# Mutating a nanobody against a Suppressor of fused-like protein

The surface covered by this nanobody combined helix, strand and loop, with exposed leucines lying among polar and charged side chains. It belonged to a Suppressor of fused-like domain-containing protein from Branchiibius, possibly a single domain of the full protein. Every structure and every effect on binding described here was computed, not measured.

Target: MGLVTRAEDFANHVDALAGKPPANVYYQNLADGTPISALVYQDVPEAGMLIGVTYGLSLLDNPAWTRGRPELLIGVRSTDHRWARAVGLLAVNLTDCPFSYGNVLNFGQPITEESAMDHFVIFAPTLLDQQDFLNVLDAPEGAPAQDVVNIAGIYPIHASEAAAINDGGMEAFWKSGADLYDVTRPPVL

Starting nanobody: DVQLVESGGGLVQPGGSLRLSCAASGDGVLIFRMGWYRQAPGKQRELVATIKFDPKIDYADSVKGRFTISRDNAKNTVYLQMNSLRPEDTAVYYCNAGTGTLEGRKGDYWGQGTLVTVSS

The two are predicted to dock like this:
């Protein structure tokens, strides 16, 4: 067994959580040409769902991030890989942005034809236990040791929900009991 | 393609206020950044203000404390509130959007501009 790259170590972690290798890998390039990948797992955690997970976002040095260096995870009841591809596209455009739970990201239009959701909110990945999304990798070479990698959840939401979260924070949305993985649900706010 | 429609320009006296609006629309694109640039006669276009995913806001030094950029995420519209206007703020103001697609295409789109004239 040879040396395992950082990317391979991360992918092995997520493959183990999914119980299978990814069905596809998609790429988005940073301005300097460096890729960020989106790993897509089908029928995880159950049939009819997919999970998308990024790799490469955590390599960026953004001192505004206060919850380690993130990679992003989306879980949805859909077979359409555009949900995972959207997360990769979001990741390459977060390079100089603050990143915190409760931040809203405006995608500008629906991702798929069956969903009206055109925004996302960042929060803890509810599909994973804490030991599986915190400290998943050590800090990248040259970074402070506390800059460990954490996985953050990305949740599709409606424009009205995004507005409510921006106005009053996450509390009302979180307490609504929204089915976070149902991309066809009506707005709860 | 992304379309940007500005409004709110006009003639105002020094010390007055104006509010510019820019509504964005487009299919299949993430609009990660919106902002305002301006170009006075005979000068190069210069940054006025940008907003990226709401938390990141940048202003030109010449407008800090007088201008405020904001974004209505639900309407995909950016606003520029311009207070304490000065004759040197006279310019055509352009809305700008930075975009990306699922296929990896990047875009940089501009509105047609709205004229702001600050004169007695």
């Amino acid at each position: 067994m040879g040396l395992v790259t950082r990317a391979e170590d991360f992918a092995n972690h997520v493959d183990a959580l999914a119980g299978k290798p990814p069905a596809n890998v998609y790429y988005q390039n940073l301005a300097d040409g460096t890729p960020i990948s989106a790993l897509v797992y089908q029928d995880v955690p159950e049939a009819g769902m997919l999970i998308g997970v990024t790799y490469g976002l955590s390599l960026l040095d953004n001192p505004a991030w206060t919850r380690g260096r993130p990679e992003l995870l989306i879980g949805v009841r859909s077979t359409d890989h555009r949900w995972a591809r959207a997360v990769g596209l979001l990741a390459v455009n977060l390079t100089d942005c603050p990143f915190s739970y409760g931040n809203v990201l405006n995608f500008g239009q629906p991702i798929t034809e069956e969903s009206a959701m055109d925004h996302f909110v960042i929060f803890a990945p509810t599909l994973l236990d804490q030991q599986d999304f915190l400290n998943v990798l050590d800090a990248p070479e040259g970074a402070p040791a506390q800059d460990v990698v954490n996985i953050a959840g990305i949740y599709p939401i409606h424009a009205s929900e995004a507005a409510a979260i921006n106005d009053g924070g996450m509390e009302a949305f979180w307490k609504s009991g929204a089915d976070l993985y149902d991309v066809t649900r009506p707005p709860v706010l | 393609d992304v379309q940007l429609v500005e409004s709110g320009g006009g003639l105002v006296q020094p010390g007055g206020s104006l509010r510019l609006s820019c509504a964005a629309s487009g299919d299949g694109v993430l609009i990660f950044r919106m902002g305002w640039y301006r170009q006075a006669p005979g000068k190069q276009r210069e940054l006025v203000a940008t907003i990226k995913f709401d938390p990141k806001i940048d202003y030109a030094d010449s407008v800090k404390g007088r201008f405020t950029i904001s974004r209505d995420n639900a309407k995909n519209t950016v606003y520029l509130q311009m207070n304490s206007l000065r004759p040197e703020d006279t310019a055509v103001y352009y809305c700008n959007a930075g975009t990306g697609t699922l296929e990896g295409r990047k875009g940089d789109y501009w509105g047609q501009g709205t004229l702001v004239t600050v004169s007695s």

Residues are numbered sequentially along each chain, without an antibody numbering scheme. Each trial mutated the template, the best nanobody so far, and was compared with it.

1. F53Y added a hydroxyl to the binder's Phe53, a CDR2 residue resting against the target's Asn93, Leu94, Cys97 and Leu105. The variant was predicted to bind worse, and no reliable pose emerged. A polar tip may have been awkward in such largely hydrophobic surroundings.

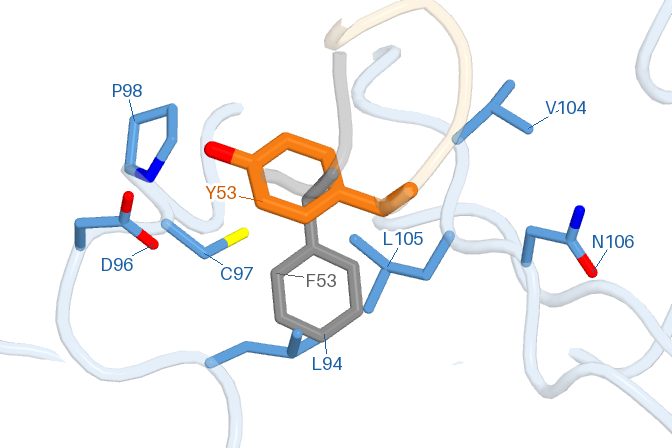
F53Y near target Leu94, Cys97 and Leu105, with the old side chain gray, the new one orange and target residues blue. Here and below, any dashes link polar atoms that lie close in one sampled model; only those that persist from model to model count as bonds in the text.

2. T101I altered the binder's Thr101 in CDR3, whose backbone hydrogen-bonded to the target's Gln28. The predicted effect was strongly negative, and the nanobody could not be placed with confidence. A backbone bond does not explain this sensitivity, though threonine's hydroxyl or smaller size might have helped shape the loop.

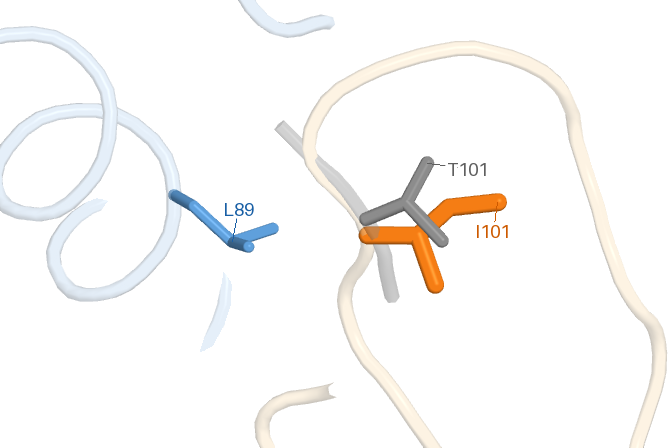
T101I overlaid on the template's pose, beside target Leu89.

3. L102I changed the branching of the binder's Leu102 in CDR3. Leucine lay against the target's helical Arg82, Arg85, Ala86 and Leu89, and made backbone hydrogen bonds to Gln28 and Arg85. Predicted binding was essentially unchanged, so the template stayed. Isoleucine kept the Gln28 bond and the packing on the arginines but lost the rest. New CDR2 contacts with target Asn93 and Asn106 may have compensated.

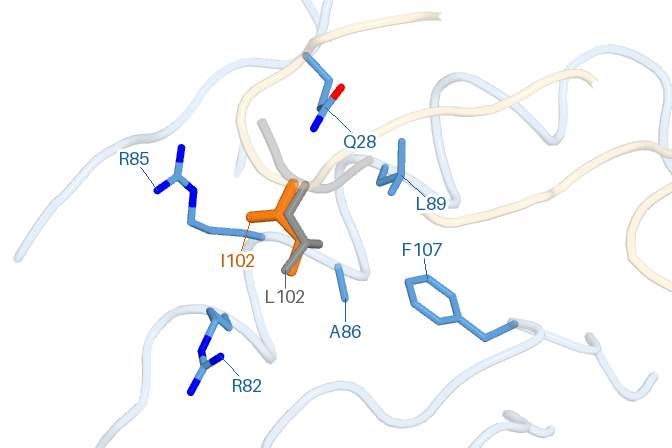
L102I among target Gln28, Arg82, Arg85, Ala86 and Leu89.

4. K52Y and L102A came together. The binder's Lys52 in CDR2 formed a salt bridge with the target's Asp96 and touched Cys97, while its Leu102 lay on the helix. The pair was predicted to bind far worse, with no dependable pose. Losing the charge pair, the leucine's bulk or both could have been responsible.

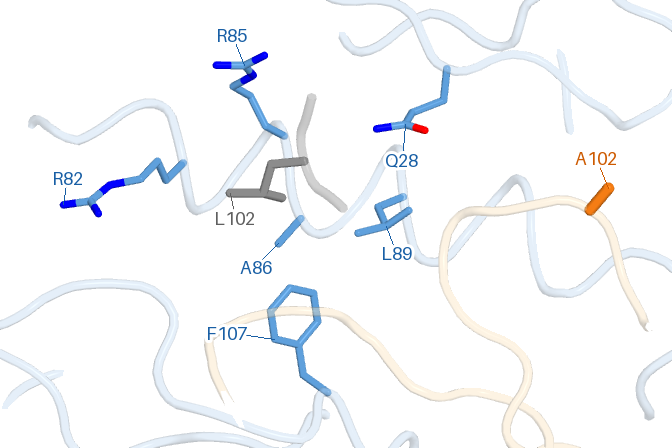
L102A overlaid on the template's pose, near target Arg82, Arg85 and Leu89.

5. G28V and F32E both altered CDR1, where the binder's Gly28 made a backbone hydrogen bond to target Gln109 and its Phe32 leaned on target Asn93. A large negative effect was predicted, and the binder's placement was uncertain. Valine restricts a backbone that glycine leaves flexible, and glutamate puts a charge in place of a ring. Either might have hurt.

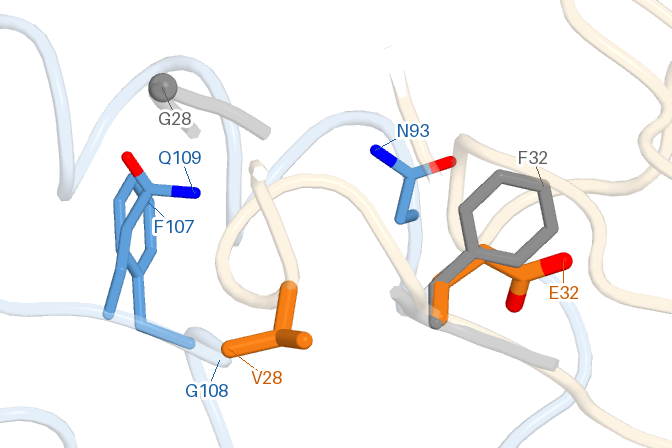
G28V and F32E overlaid on the template's pose, near target Asn93, Phe107 and Gln109.

6. L30M and D54E each lengthened a binder side chain. Leu30 in CDR1 touched the target's Leu89 and Phe107, and Asp54 in CDR2 hydrogen-bonded to its Asn166. This variant was predicted to bind better and became the template. Met30 kept leucine's partners and reached target Gln109, while Glu54 kept its bond and also lay against target Asn106. The binder's Lys52 and Lys56 gained hydrogen bonds to the target backbone at Asn93 and Asp96, respectively. Extra reach plausibly helped, but neither mutation could be credited alone.

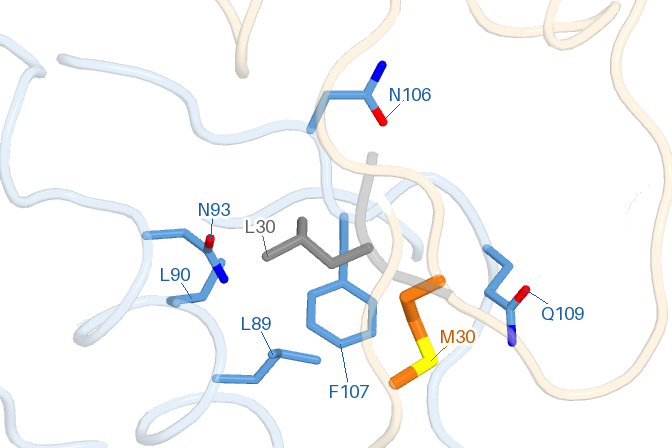
L30M beside target Leu89, Phe107 and Gln109.

7. F53I was combined with T101I. The binder's Phe53 now touched target Leu90 as well as its earlier partners, and Thr101 still bonded to target Gln28. The predicted effect was sharply negative, without a trustworthy pose. Since T101I alone had been very costly, this said little about isoleucine at position 53.

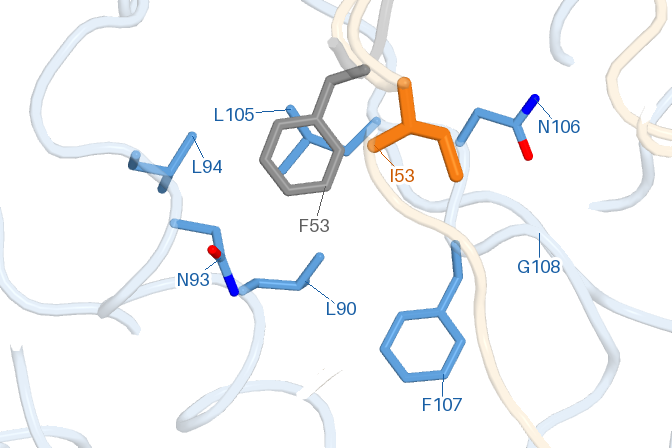
F53I overlaid on the template's pose, near target Leu90, Asn93, Leu94 and Leu105.

8. I31T and F32D made adjacent CDR1 residues polar. The binder's Ile31 only grazed target Phe107, and its Phe32 rested on target Asn93. Predicted binding was much worse, and no convincing pose was found. As in trial 5, an acid had replaced Phe32, but an accompanying mutation again obscured the cause.

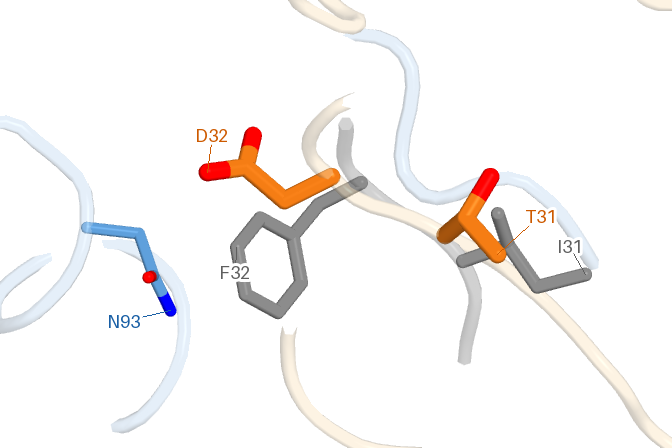
I31T and F32D overlaid on the template's pose, near target Asn93.

9. V29W put a large ring system at the binder's Val29, a CDR1 residue in marginal contact with target Gln109. The variant was predicted to bind far worse, and its position on the target was unresolved. So light a contact explained little, although tryptophan may have crowded the loop.

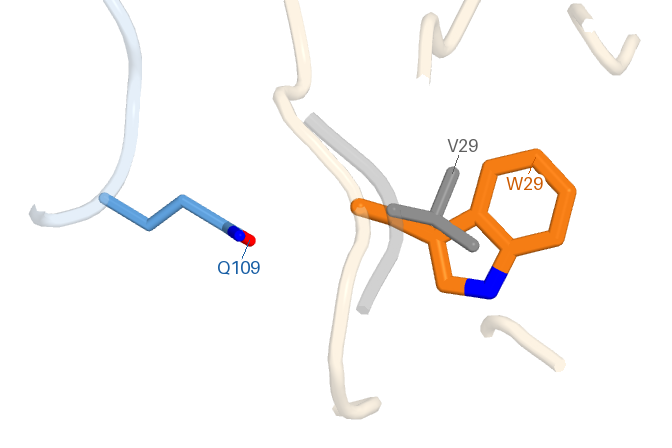
V29W overlaid on the template's pose, beside target Gln109.

10. I31Q exchanged the binder's Ile31, which just brushed target Phe107, for a polar amide. The predicted effect was large and negative, again with no reliable pose. Together with trial 8, this suggested that isoleucine might support CDR1 from within, a role that target contacts would not reveal.

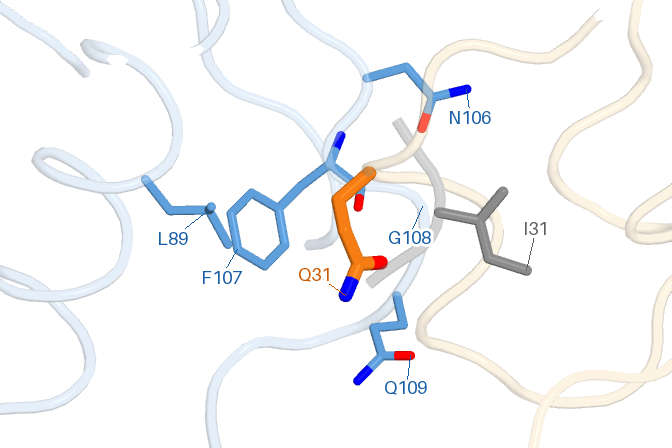
I31Q overlaid on the template's pose, near target Leu89, Phe107 and Gln109.

11. P55I replaced the binder's Pro55 in CDR2, which sat against the target's loop residue Pro98. The predicted effect was positive, and the mutation entered the template. Ile55 touched target Cys97 and Asn103 instead, while binder Lys56 gave up its hydrogen bond to Asp96 and settled against Pro98. A freer backbone and a protruding hydrophobic side chain may have let CDR2 fit better between the target's loop and strand.

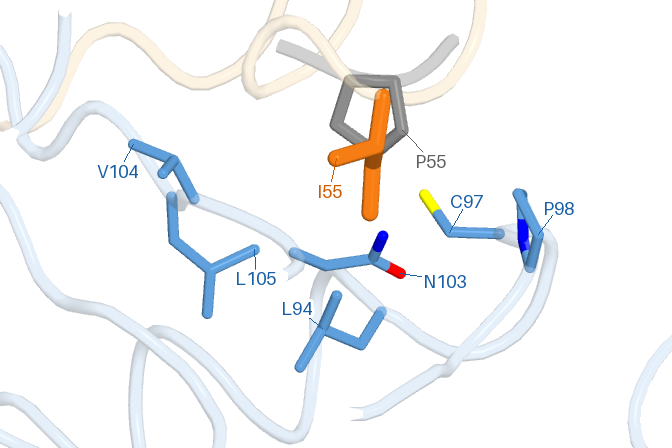
P55I near target Cys97, Pro98 and Asn103.

12. K56F substituted an aromatic ring for the binder's Lys56, which lay along target Asp96, Cys97 and Pro98. The variant was predicted to bind better and was carried forward. Phe56 left Asp96 and spread across the target's Cys97, Pro98, Phe99, Asn103 and Leu105, a mostly nonpolar patch that probably suited a ring better than a charged chain. CDR1 also rearranged, losing its backbone bonds to target Gln109 as binder Phe32 met target Leu89 and Phe107.

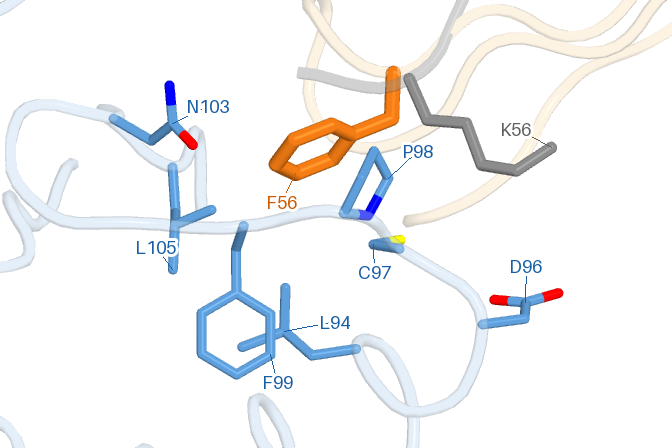
K56F among target Cys97, Pro98, Phe99, Asn103 and Leu105.

13. L102A, this time alone, trimmed the binder's Leu102, which touched target Arg82, Arg85 and Ala86 and bonded through its backbone to Gln28 and Arg85. Binding was predicted to be much worse. Alanine touched only Arg82, and neighbouring Thr101 lost its bond to target Gln28, although binder Glu103 gained a salt bridge with Arg82. Given that isoleucine had been tolerated, hydrophobic bulk here probably helped seat CDR3.

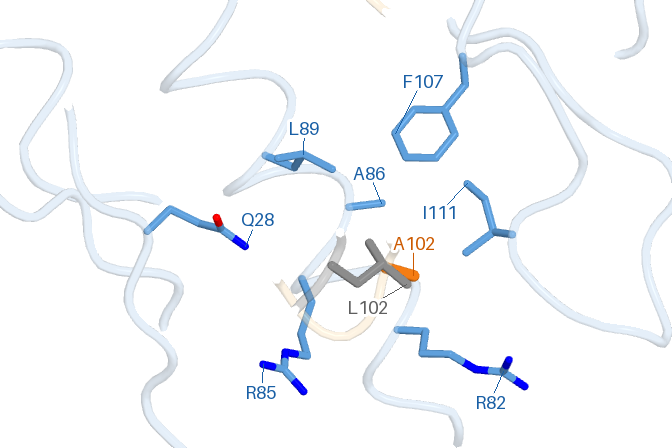
L102A near target Gln28, Arg82, Arg85 and Ala86.

14. E103K reversed the charge of the binder's Glu103, a CDR3 residue at the fringe of target Arg85. The prediction was strongly negative. The nanobody shifted its pose, and lysine found no stable partner on the target. Repulsion from the target's Arg82 and Arg85 was a plausible cause, since charges act beyond direct contact.

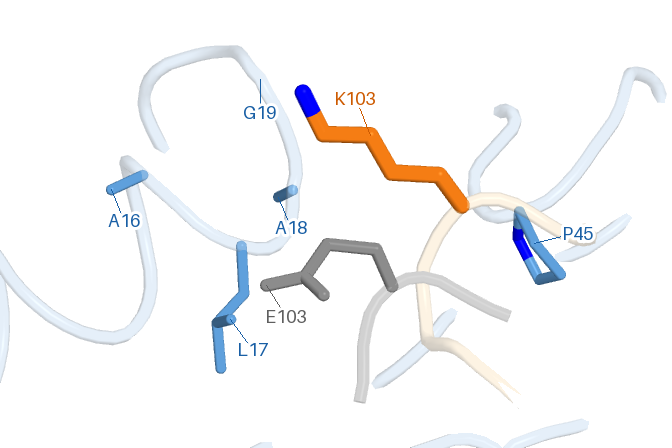
E103K with the old binder overlaid on the new pose, near target Ala16, Leu17, Ala18, Gly19 and Pro45.

15. F56V shrank the binder's Phe56, which spanned target Cys97, Pro98, Phe99, Asn103 and Leu105. The variant was predicted to bind far worse. Valine reached only Cys97, and gains elsewhere, including a restored bond from binder Val29 to target Gln109, did not make up for it. Hydrophobicity apparently had to come with enough size to cover the patch.

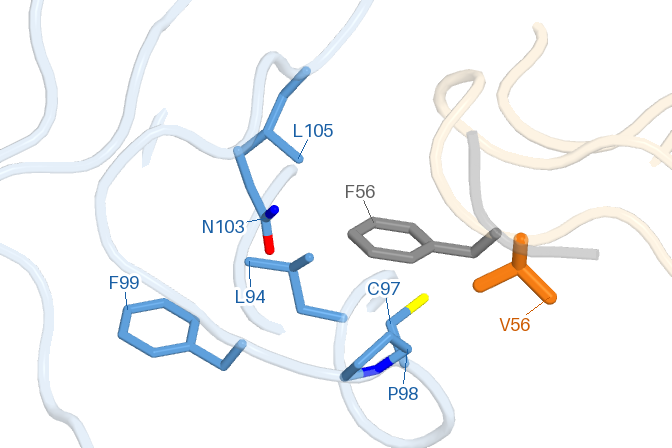
F56V near target Cys97, Pro98, Phe99 and Leu105.

16. F53Y was paired with T101E. The binder's Phe53 lay against target Leu90, Asn93, Leu94 and Leu105, and its Thr101 backbone bonded to target Gln28. The predicted effect was heavily negative. Yet Tyr53 kept the same partners and added a hydrogen bond to the Leu90 backbone, and Glu101 kept the Gln28 bond. These contacts did not explain the loss, though changes at each position had been unfavorable before.

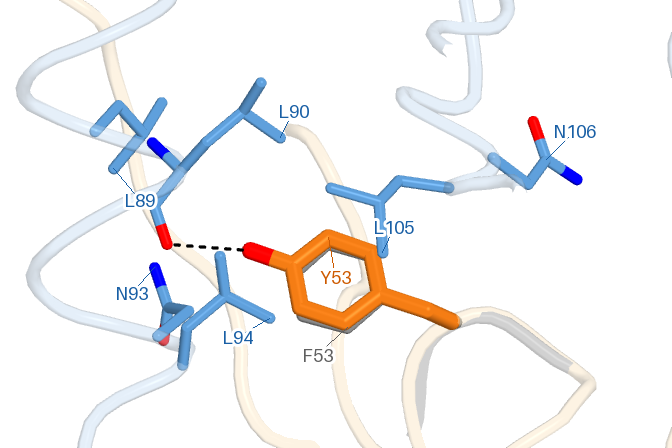
F53Y among target Leu90, Asn93, Leu94 and Leu105.

The best design was the template from trial 12, carrying L30M, D54E, P55I and K56F. It was predicted to bind far better than the starting nanobody, with a confidently modelled interface.

Final nanobody: DVQLVESGGGLVQPGGSLRLSCAASGDGVMIFRMGWYRQAPGKQRELVATIKFEIFIDYADSVKGRFTISRDNAKNTVYLQMNSLRPEDTAVYYCNAGTGTLEGRKGDYWGQGTLVTVSS

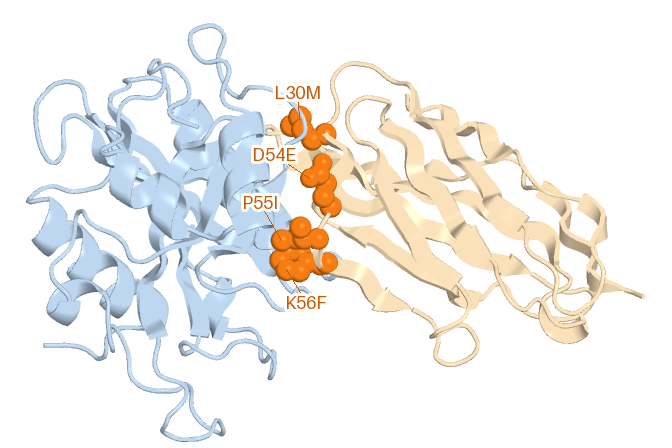
The final complex, with the target pale blue, the binder pale orange and the mutated side chains as orange spheres.

Against this target, the predictions favored a hydrophobic CDR2: Phe53 on the target's Leu90, Leu94 and Leu105, Ile55 beside its Asn103, and a large ring at position 56 over its Cys97, Pro98 and Phe99. Alongside these, binder Lys52 paired with target Asp96 and Glu54 hydrogen-bonded to target Asn106, though neither was tested alone. In CDR1, Met30 and Phe32 covered target Phe107. In CDR3, the predictions favored threonine at 101, leucine or isoleucine at 102 against the target's arginine-bearing helix, and glutamate over lysine at 103, while binder Lys106 bonded to the target backbone at Asn29 and Leu30.

The predictions argued against small side chains at binder positions 56 and 102, tyrosine at 53, isoleucine at 101, tryptophan at 29 and a polar residue at 31. Acids at 32 were also suspect, though tried only alongside other mutations. Even residues that hardly touched the target could be costly to change.